The target was the archaeal DNA/RNA-binding protein Alba.

Target sequence: MDSQLDTIRVGKKEVWAYVTACITSFNSGCKELTIRARGSAISKAVDVVNSLERSFLRKVEVKEIKISSDELDDGNKKVWKSAIEIKIAVS

Starting binder sequence: NPEAEKIVKKYESDVKAKFNEYAKLVKKAKGKKKKRNKYMEEFMDQVYELYNEAYKEAGSKDEEAIEKMQKIGSTETLRLAAILSQ

This is the structural model for those sequences.
Amino acid sequence: MDSQLDTIRVGKKEVWAYVTACITSFNSGCKELTIRARGSAISKAVDVVNSLERSFLRKVEVKEIKISSDELDDGNKKVWKSAIEIKIAVS
Amino acid sequence: NPEAEKIVKKYESDVKAKFNEYAKLVKKAKGKKKKRNKYMEEFMDQVYELYNEAYKEAGSKDEEAIEKMQKIGSTETLRLAAILSQ
């Protein structure tokens, strides 16, 4: 099964929407989640993690942070976007 | 533990009262995205504060009570988020 249920891709929604998605995943038995974001959404991804620690009412541990530069094709030339992956767990 | 159980029941009542208050505010603010989002964030902060108060009163002694309060808080948070998604 090629599931992405433990990955949340941060986009244009409000921070609380991603926070509640995290809560839902953890409540469903997920042990770890990966928060992914590119470009301007990176700041929001950090906001999601910080807000989750307060909102979930349980300690949230940041297990790993990876940064990268992703190559995207816009049809005419290559575009590079900053990317982040934040792996979190609840205890 | 009857003392912890009373604390959990009061917490549950307080969280649900806050839910009712914020559900009304969110519904009245339909079409005002910034205001609705602010109310959602305020509600989440209120649940956090109520939880911390109940946690202090319980003295961190009863793990079952703590788990119940965590579940209550997250459930009501998801309920309000569902209203905002309408």
């Amino acid at each position: 099964m090629d599931s992405q249920l433990d990955t949340i891709r941060v986009g244009k929604k409000e921070v609380w929407a991603y926070v509640t998605a995290c809560i839902t995943s953890f409540n469903s038995g997920c042990k770890e989640l990966t928060i992914r974001a590119r470009g301007s959404a990176i700041s929001k991804a950090v906001d999601v993690v910080n807000s989750l620690e307060r909102s979930f009412l349980r300690k949230v541990e940041v297990k790993e942070i990876k940064i990268s530069s992703d190559e995207l094709d816009d049809g005419n030339k290559k575009v590079w976007k900053s990317a982040i992956e934040i792996k979190i767990a609840v205890s | 533990n009857p003392e912890a159980e009373k604390i959990v029941k009061k917490y549950e009542s307080d969280v649900k009262a806050k839910f009712n208050e914020y559900a009304k505010l969110v519904k009245k603010a339909k079409g005002k995205k910034k205001k609705r989002n602010k109310y959602m964030e305020e509600f989440m902060d209120q649940v956090y504060e109520l939880y911390n108060e109940a946690y202090k009163e319980a003295g961190s002694k009863d793990e079952e009570a703590i788990e119940k309060m965590q579940k209550i808080g997250s459930t009501e948070t998801l309920r309000l988020a569902a209203i905002l998604s309408q």

All structures and binding effects described here are computed predictions, not measurements, and may be mistaken.

The first design carried Ala81→Leu in helix 3 of the binder, and predicted binding was greatly reduced. Ala81 had rested against Trp16 and Thr20 on a target helix, whereas the mutant could not be placed reliably on the target. The branched leucine probably needed more room than this close approach between helices allowed. The starting design remained the incumbent, the best so far.

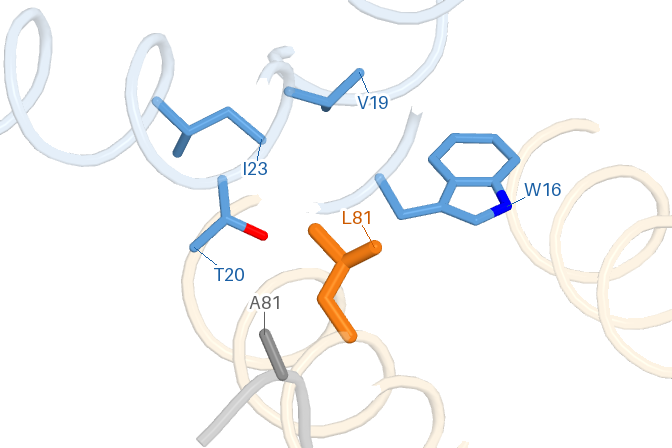
Ala81→Leu beside target Trp16, Val19, Thr20 and Ile23, with the old side chain in gray, the new one in orange and target residues in blue. Here and below, any dashes link polar atoms that lie close in one sampled model; some don't hold up in repeat predictions, and the text doesn't count them.

Leu78→Phe and Leu84→Lys, both in helix 3, were tested together and were predicted to impair binding severely. Leu78 had lain against target Thr20 and Ile23, and Leu84 against target Trp16; the mutant had no dependable binding arrangement. Either the rigid ring or the new charge could have disrupted these largely nonpolar contacts, and neither mutation was kept.

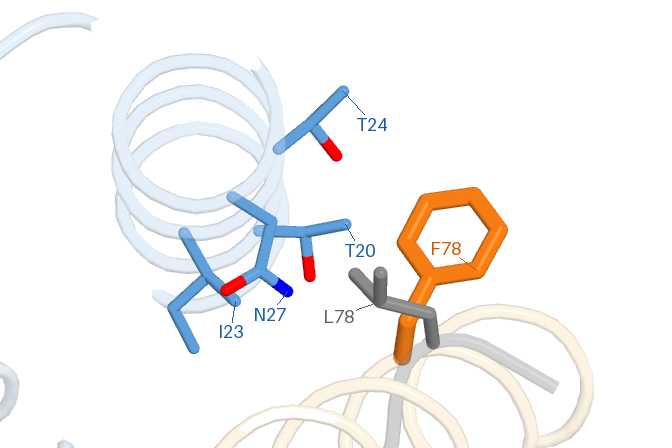
Leu78→Phe with target Thr20, Ile23, Thr24 and Asn27.

With Glu63→Lys and Gly73→Ala in helix 3, the modelled interface improved. Position 63 had no lasting contact with the target before or after. Gly73 had only grazed Leu57 in a target loop, but the methyl group of Ala73 settled against it. Added nonpolar contact and alanine's greater helix propensity offered a plausible explanation, although the charge reversal may also have contributed. This design became the incumbent, and both mutations were carried forward.

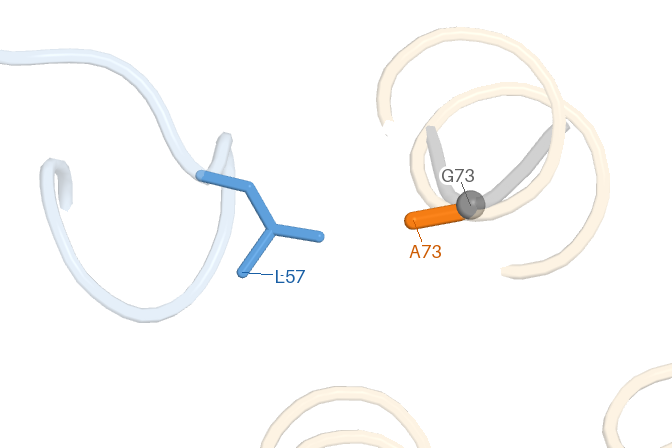
Gly73→Ala with target Leu57.

The next design combined Tyr48→Val in helix 2 with Leu84→Ile, leaving predicted binding essentially unchanged. Tyr48 had spanned target Arg54 and Leu57, while the shorter valine reached only Leu57, and binder Ala73 lost its own contact with that residue. Ile84 met target Trp16 as leucine had. The lost contacts may have mattered little or been offset by the isoleucine. The incumbent was retained.

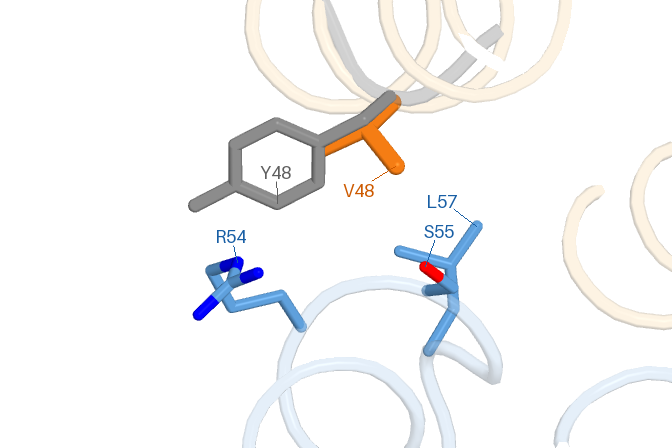
Tyr48→Val with target Arg54, Ser55 and Leu57.

For Tyr48→Trp alone, the predicted effect was strongly negative. Tryptophan stayed against target Arg54 but gave up the contact that tyrosine made with Leu57. Since the valine design had kept Leu57 and was tolerated, that nonpolar contact may have been the more important one, or the larger ring may simply have fitted poorly. Tyr48 was kept.

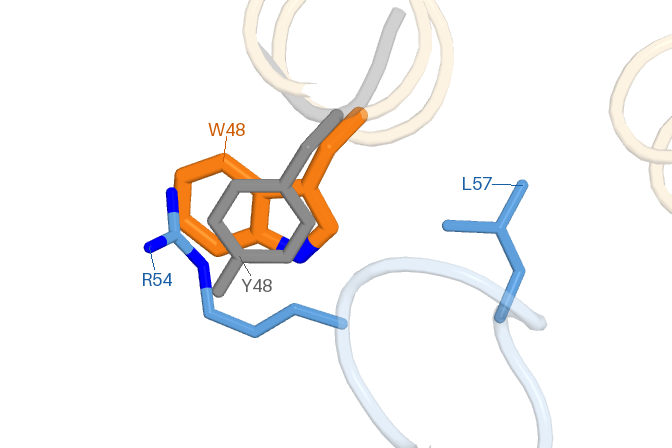
Tyr48→Trp with target Arg54 and Leu57.

Leu78→Gln gave much weaker predicted binding than the incumbent. Glutamine formed a hydrogen bond to target Thr24, but leucine's packing against Thr20 and Ile23 disappeared. A polar bond, which must compete with water, was apparently poor compensation for covering this nonpolar patch, and the mutation was dropped.

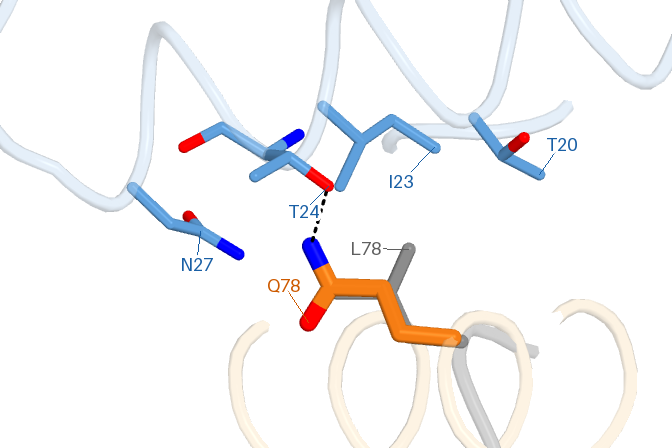
Leu78→Gln with target Thr20, Ile23, Thr24 and Asn27.

Predicted binding was improved by Leu84→Val. Both side chains lay against target Trp16, so the contacts alone did not explain the gain. The shorter valine may have fitted more comfortably beside the indole ring while keeping the site nonpolar. The design became the new incumbent, adding Val84 to Lys63 and Ala73.

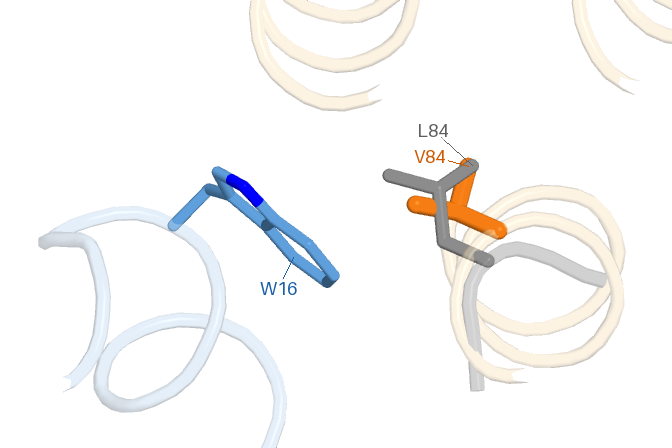
Leu84→Val with target Trp16.

Asp62→Asn, in a binder loop, had no appreciable effect on predicted binding. Neither residue engaged the target consistently, so the negative charge at this position appeared to matter little. The incumbent stood.

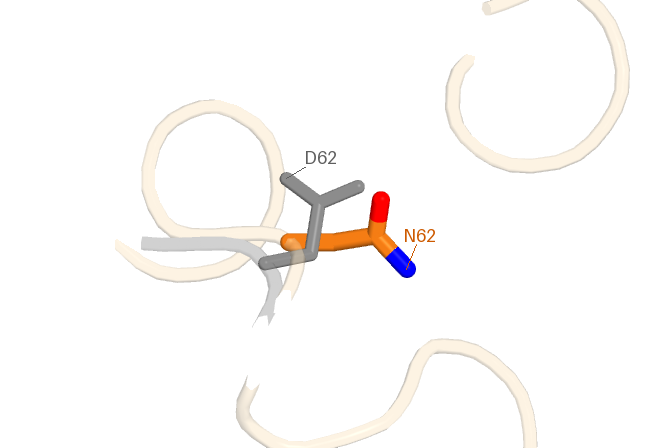
Asp62→Asn, with no target residue near enough to be drawn.

When Asp45→Phe in helix 2 was paired with Ala81→Arg, the modelled interface deteriorated sharply. Asp45 had formed a salt bridge with target Arg54, and Ala81 had fitted against target Trp16 and Thr20. No trustworthy placement was found for the mutant. Phenylalanine could not supply the charge pairing, and arginine probably crowded the alanine site, but their effects could not be separated. Both were discarded.

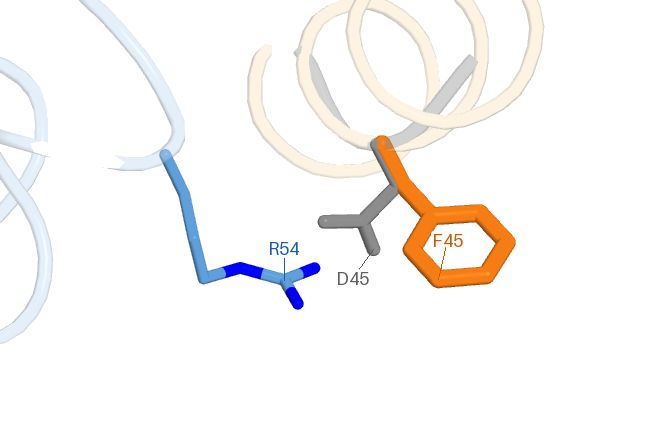
Asp45→Phe with target Arg54, shown with the variant laid onto the earlier design's pose.

Lys27→Asn in helix 1 of the binder left the modelled interface about as favorable as before. The position made no persistent target contact with either side chain, consistent with its tolerance of a shorter, uncharged residue. The mutation was not adopted.

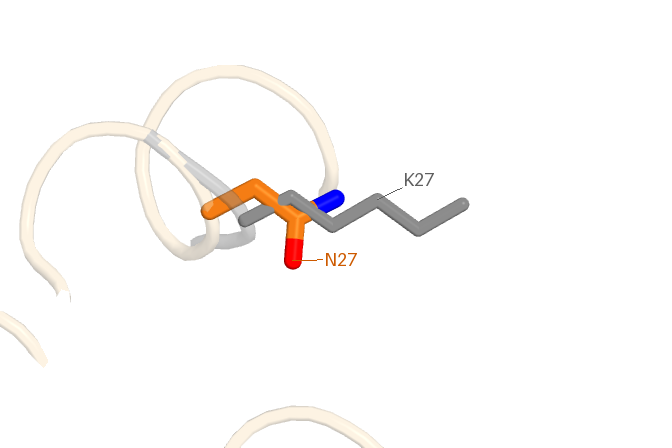
Binder Lys27→Asn, with no target residue close enough to show.

A design with Asn52→His in helix 2 and Ser85→Lys near the end of helix 3 was predicted to bind about as well as the incumbent. Position 52 had no stable target contact in either form. Ser85 had only brushed target Trp16, whereas lysine lay against it, as its long hydrocarbon stem permits. The fuller contact brought no evident net benefit, and neither mutation was carried forward.

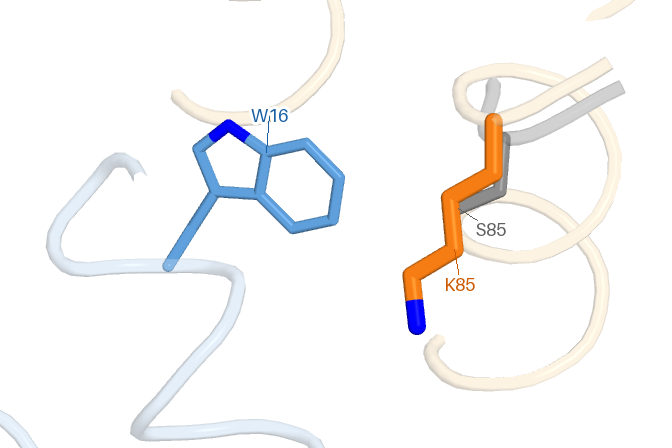
Ser85→Lys with target Trp16.

Ala81→His was predicted to impair binding substantially. Histidine preserved alanine's contacts with target Trp16 and Thr20 and added a hydrogen bond to Thr20, while binder Asn37 and Glu41 gained packing against Trp16. These additions did not account for the decline. Together with the leucine and arginine designs, the result suggested that a large side chain here disturbed the seating of helix 3, whatever its chemistry. Ala81 was retained.

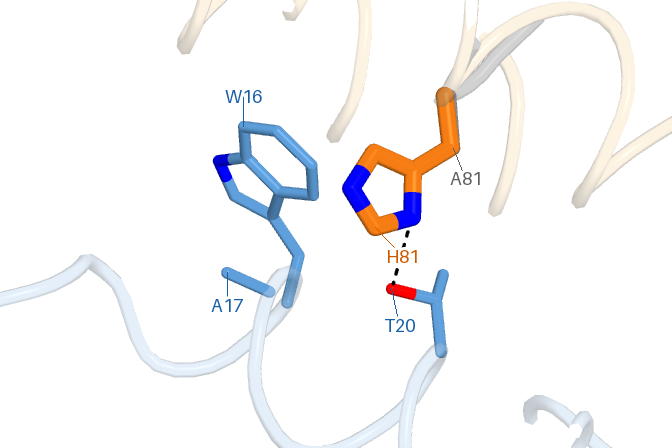
Ala81→His with target Trp16, Ala17 and Thr20.

Predicted binding was weaker with Ser74→Tyr in helix 3. Serine had been at the very edge of contact with target Ile23, Asn27 and Phe56, and tyrosine pressed against all of them. An aromatic ring would ordinarily suit isoleucine and phenylalanine neighbors, so the contacts gave no clear cause, though its bulk may have strained the surrounding fit. The incumbent was unchanged.

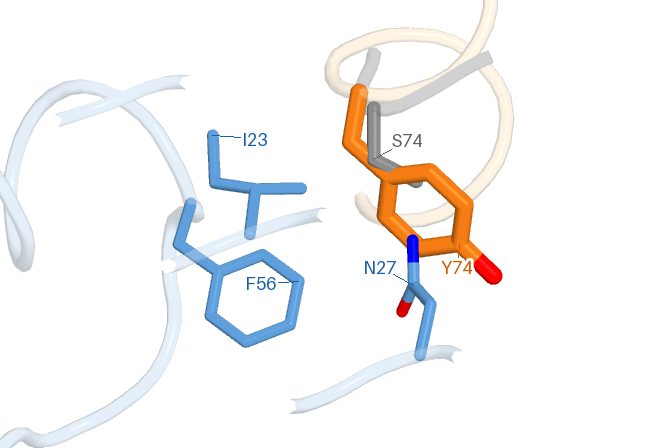
Ser74→Tyr with target Ile23, Asn27 and Phe56.

The predicted effect of Glu64→Lys in helix 3 was neutral. Neither side chain held a contact with the target, and the result suggested that adding positive charge to this part of the binder was not sufficient to help. Glu64 stayed in place.

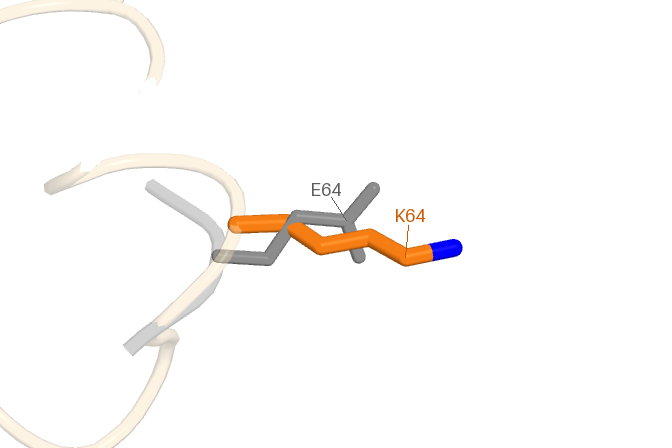
Glu64→Lys, with no target residue within drawing range.

Asn52→His was then combined with Thr77→Val in helix 3, and predicted binding fell markedly. Position 52 again had no sustained target contact, and valine, like threonine, only skimmed target Thr20, leaving the loss unexplained by contacts. Because His52 had been tolerated alongside Lys85, removal of the Thr77 hydroxyl was the likelier cause, but it was not tested alone. The pair was set aside.

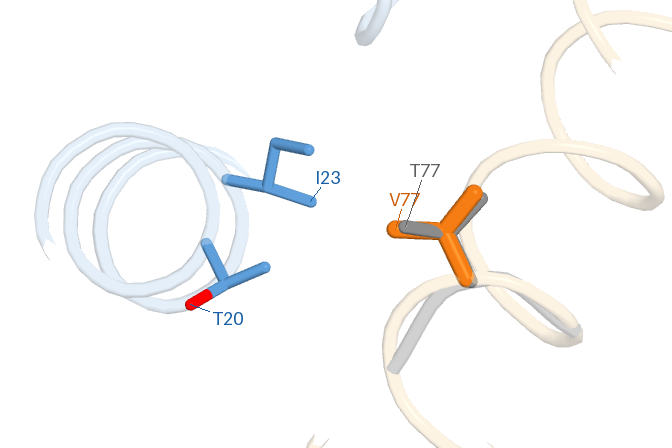
Thr77→Val with target Thr20 and Ile23.

Tyr11→Phe in helix 1 and Glu76→Tyr in helix 3 together left predicted binding unchanged. The marginal contact of Tyr11 with target Leu57 lapsed when its hydroxyl was removed, and position 76 did not engage the target steadily with either residue. Both sites appeared peripheral to binding, and the incumbent was kept.

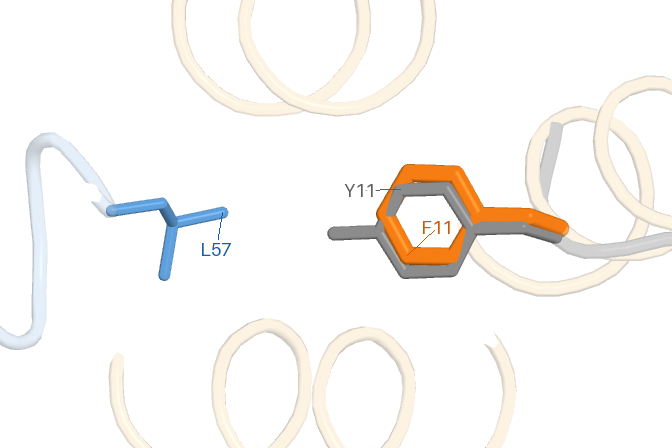
Tyr11→Phe with target Leu57.

The modelled interface deteriorated greatly with Leu78→Asn. Where leucine had nestled against target Thr20 and Ile23, asparagine made only glancing contact with those residues and Thr24. The amide is close to leucine in shape but polar, so this result, like that for glutamine, pointed to a need for hydrophobic packing. Leu78 was preserved.

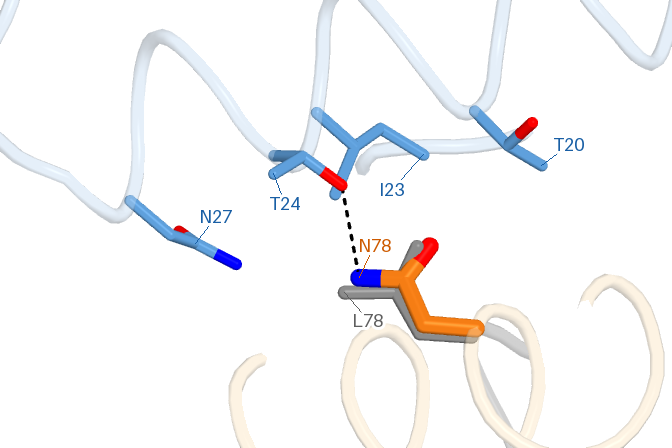
Leu78→Asn with target Thr20, Ile23, Thr24 and Asn27.

For Asn37→Asp in helix 2, predicted binding was about the same as for the incumbent. Asn37 had lain against Glu14 in a target loop and hydrogen-bonded to target Trp16. Aspartate kept both interactions and also packed against Trp16, but brought a negative charge close to that of Glu14. Repulsion may have cancelled any gain, and the mutation was not taken up.

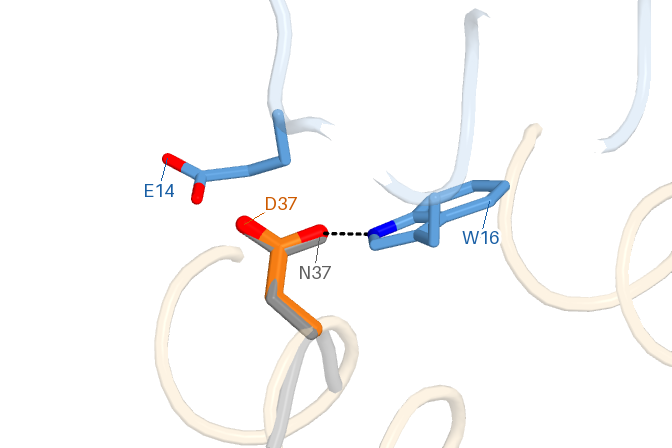
Asn37→Asp with target Glu14 and Trp16.

The best design overall therefore differed from the start by Glu63→Lys, Gly73→Ala and Leu84→Val. Its predicted binding was much stronger than that of the starting design, and its interface was modelled with confidence.

Final binder sequence: NPEAEKIVKKYESDVKAKFNEYAKLVKKAKGKKKKRNKYMEEFMDQVYELYNEAYKEAGSKDKEAIEKMQKIASTETLRLAAIVSQ

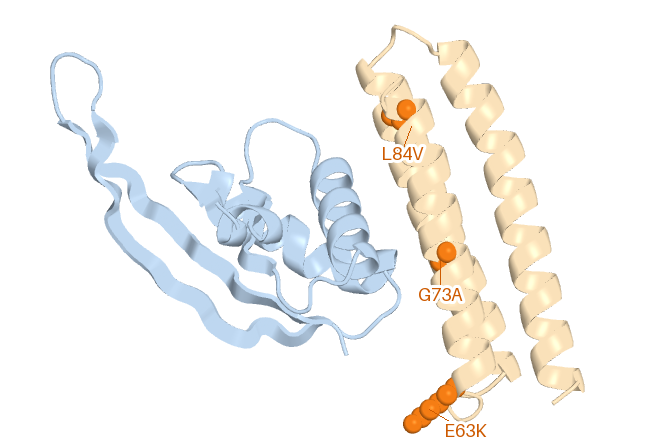
The whole final complex, with the target in pale blue, the binder in pale orange and the side chains that differ from the start as orange spheres.

Taken together, the predictions favored a binder whose helices 2 and 3 covered the target's nonpolar patches with closely fitting side chains. Target Trp16 was surrounded by binder Met40, Met44, Ala81 and Val84, with a hydrogen bond from Asn37. Position 81 was best left as small as alanine, and valine was preferred to leucine at 84. Target Thr20 and Ile23 called for an aliphatic residue at binder position 78, where leucine outperformed both amides.

Target Leu57 was enclosed by binder Tyr48, Tyr51, Gln70 and Ala73, the last introduced together with Lys63. Gln70 also hydrogen-bonded to the Leu57 backbone and lay against target Arg58, while target Arg54 met the ring of Tyr48 and the negative charge of Asp45. These features supported keeping nonpolar surface around Leu57 and an acidic partner for Arg54, although Asp45 was never mutated alone and Met40, Met44, Tyr51 and Gln70 were not varied.

The predictions argued against bulky residues at binder positions 74 and 81, tryptophan at 48, polar amides at 78 and, less certainly, valine at 77. Single changes of charge away from the interface made little difference, and extra contacts or hydrogen bonds were not in themselves enough to improve predicted binding.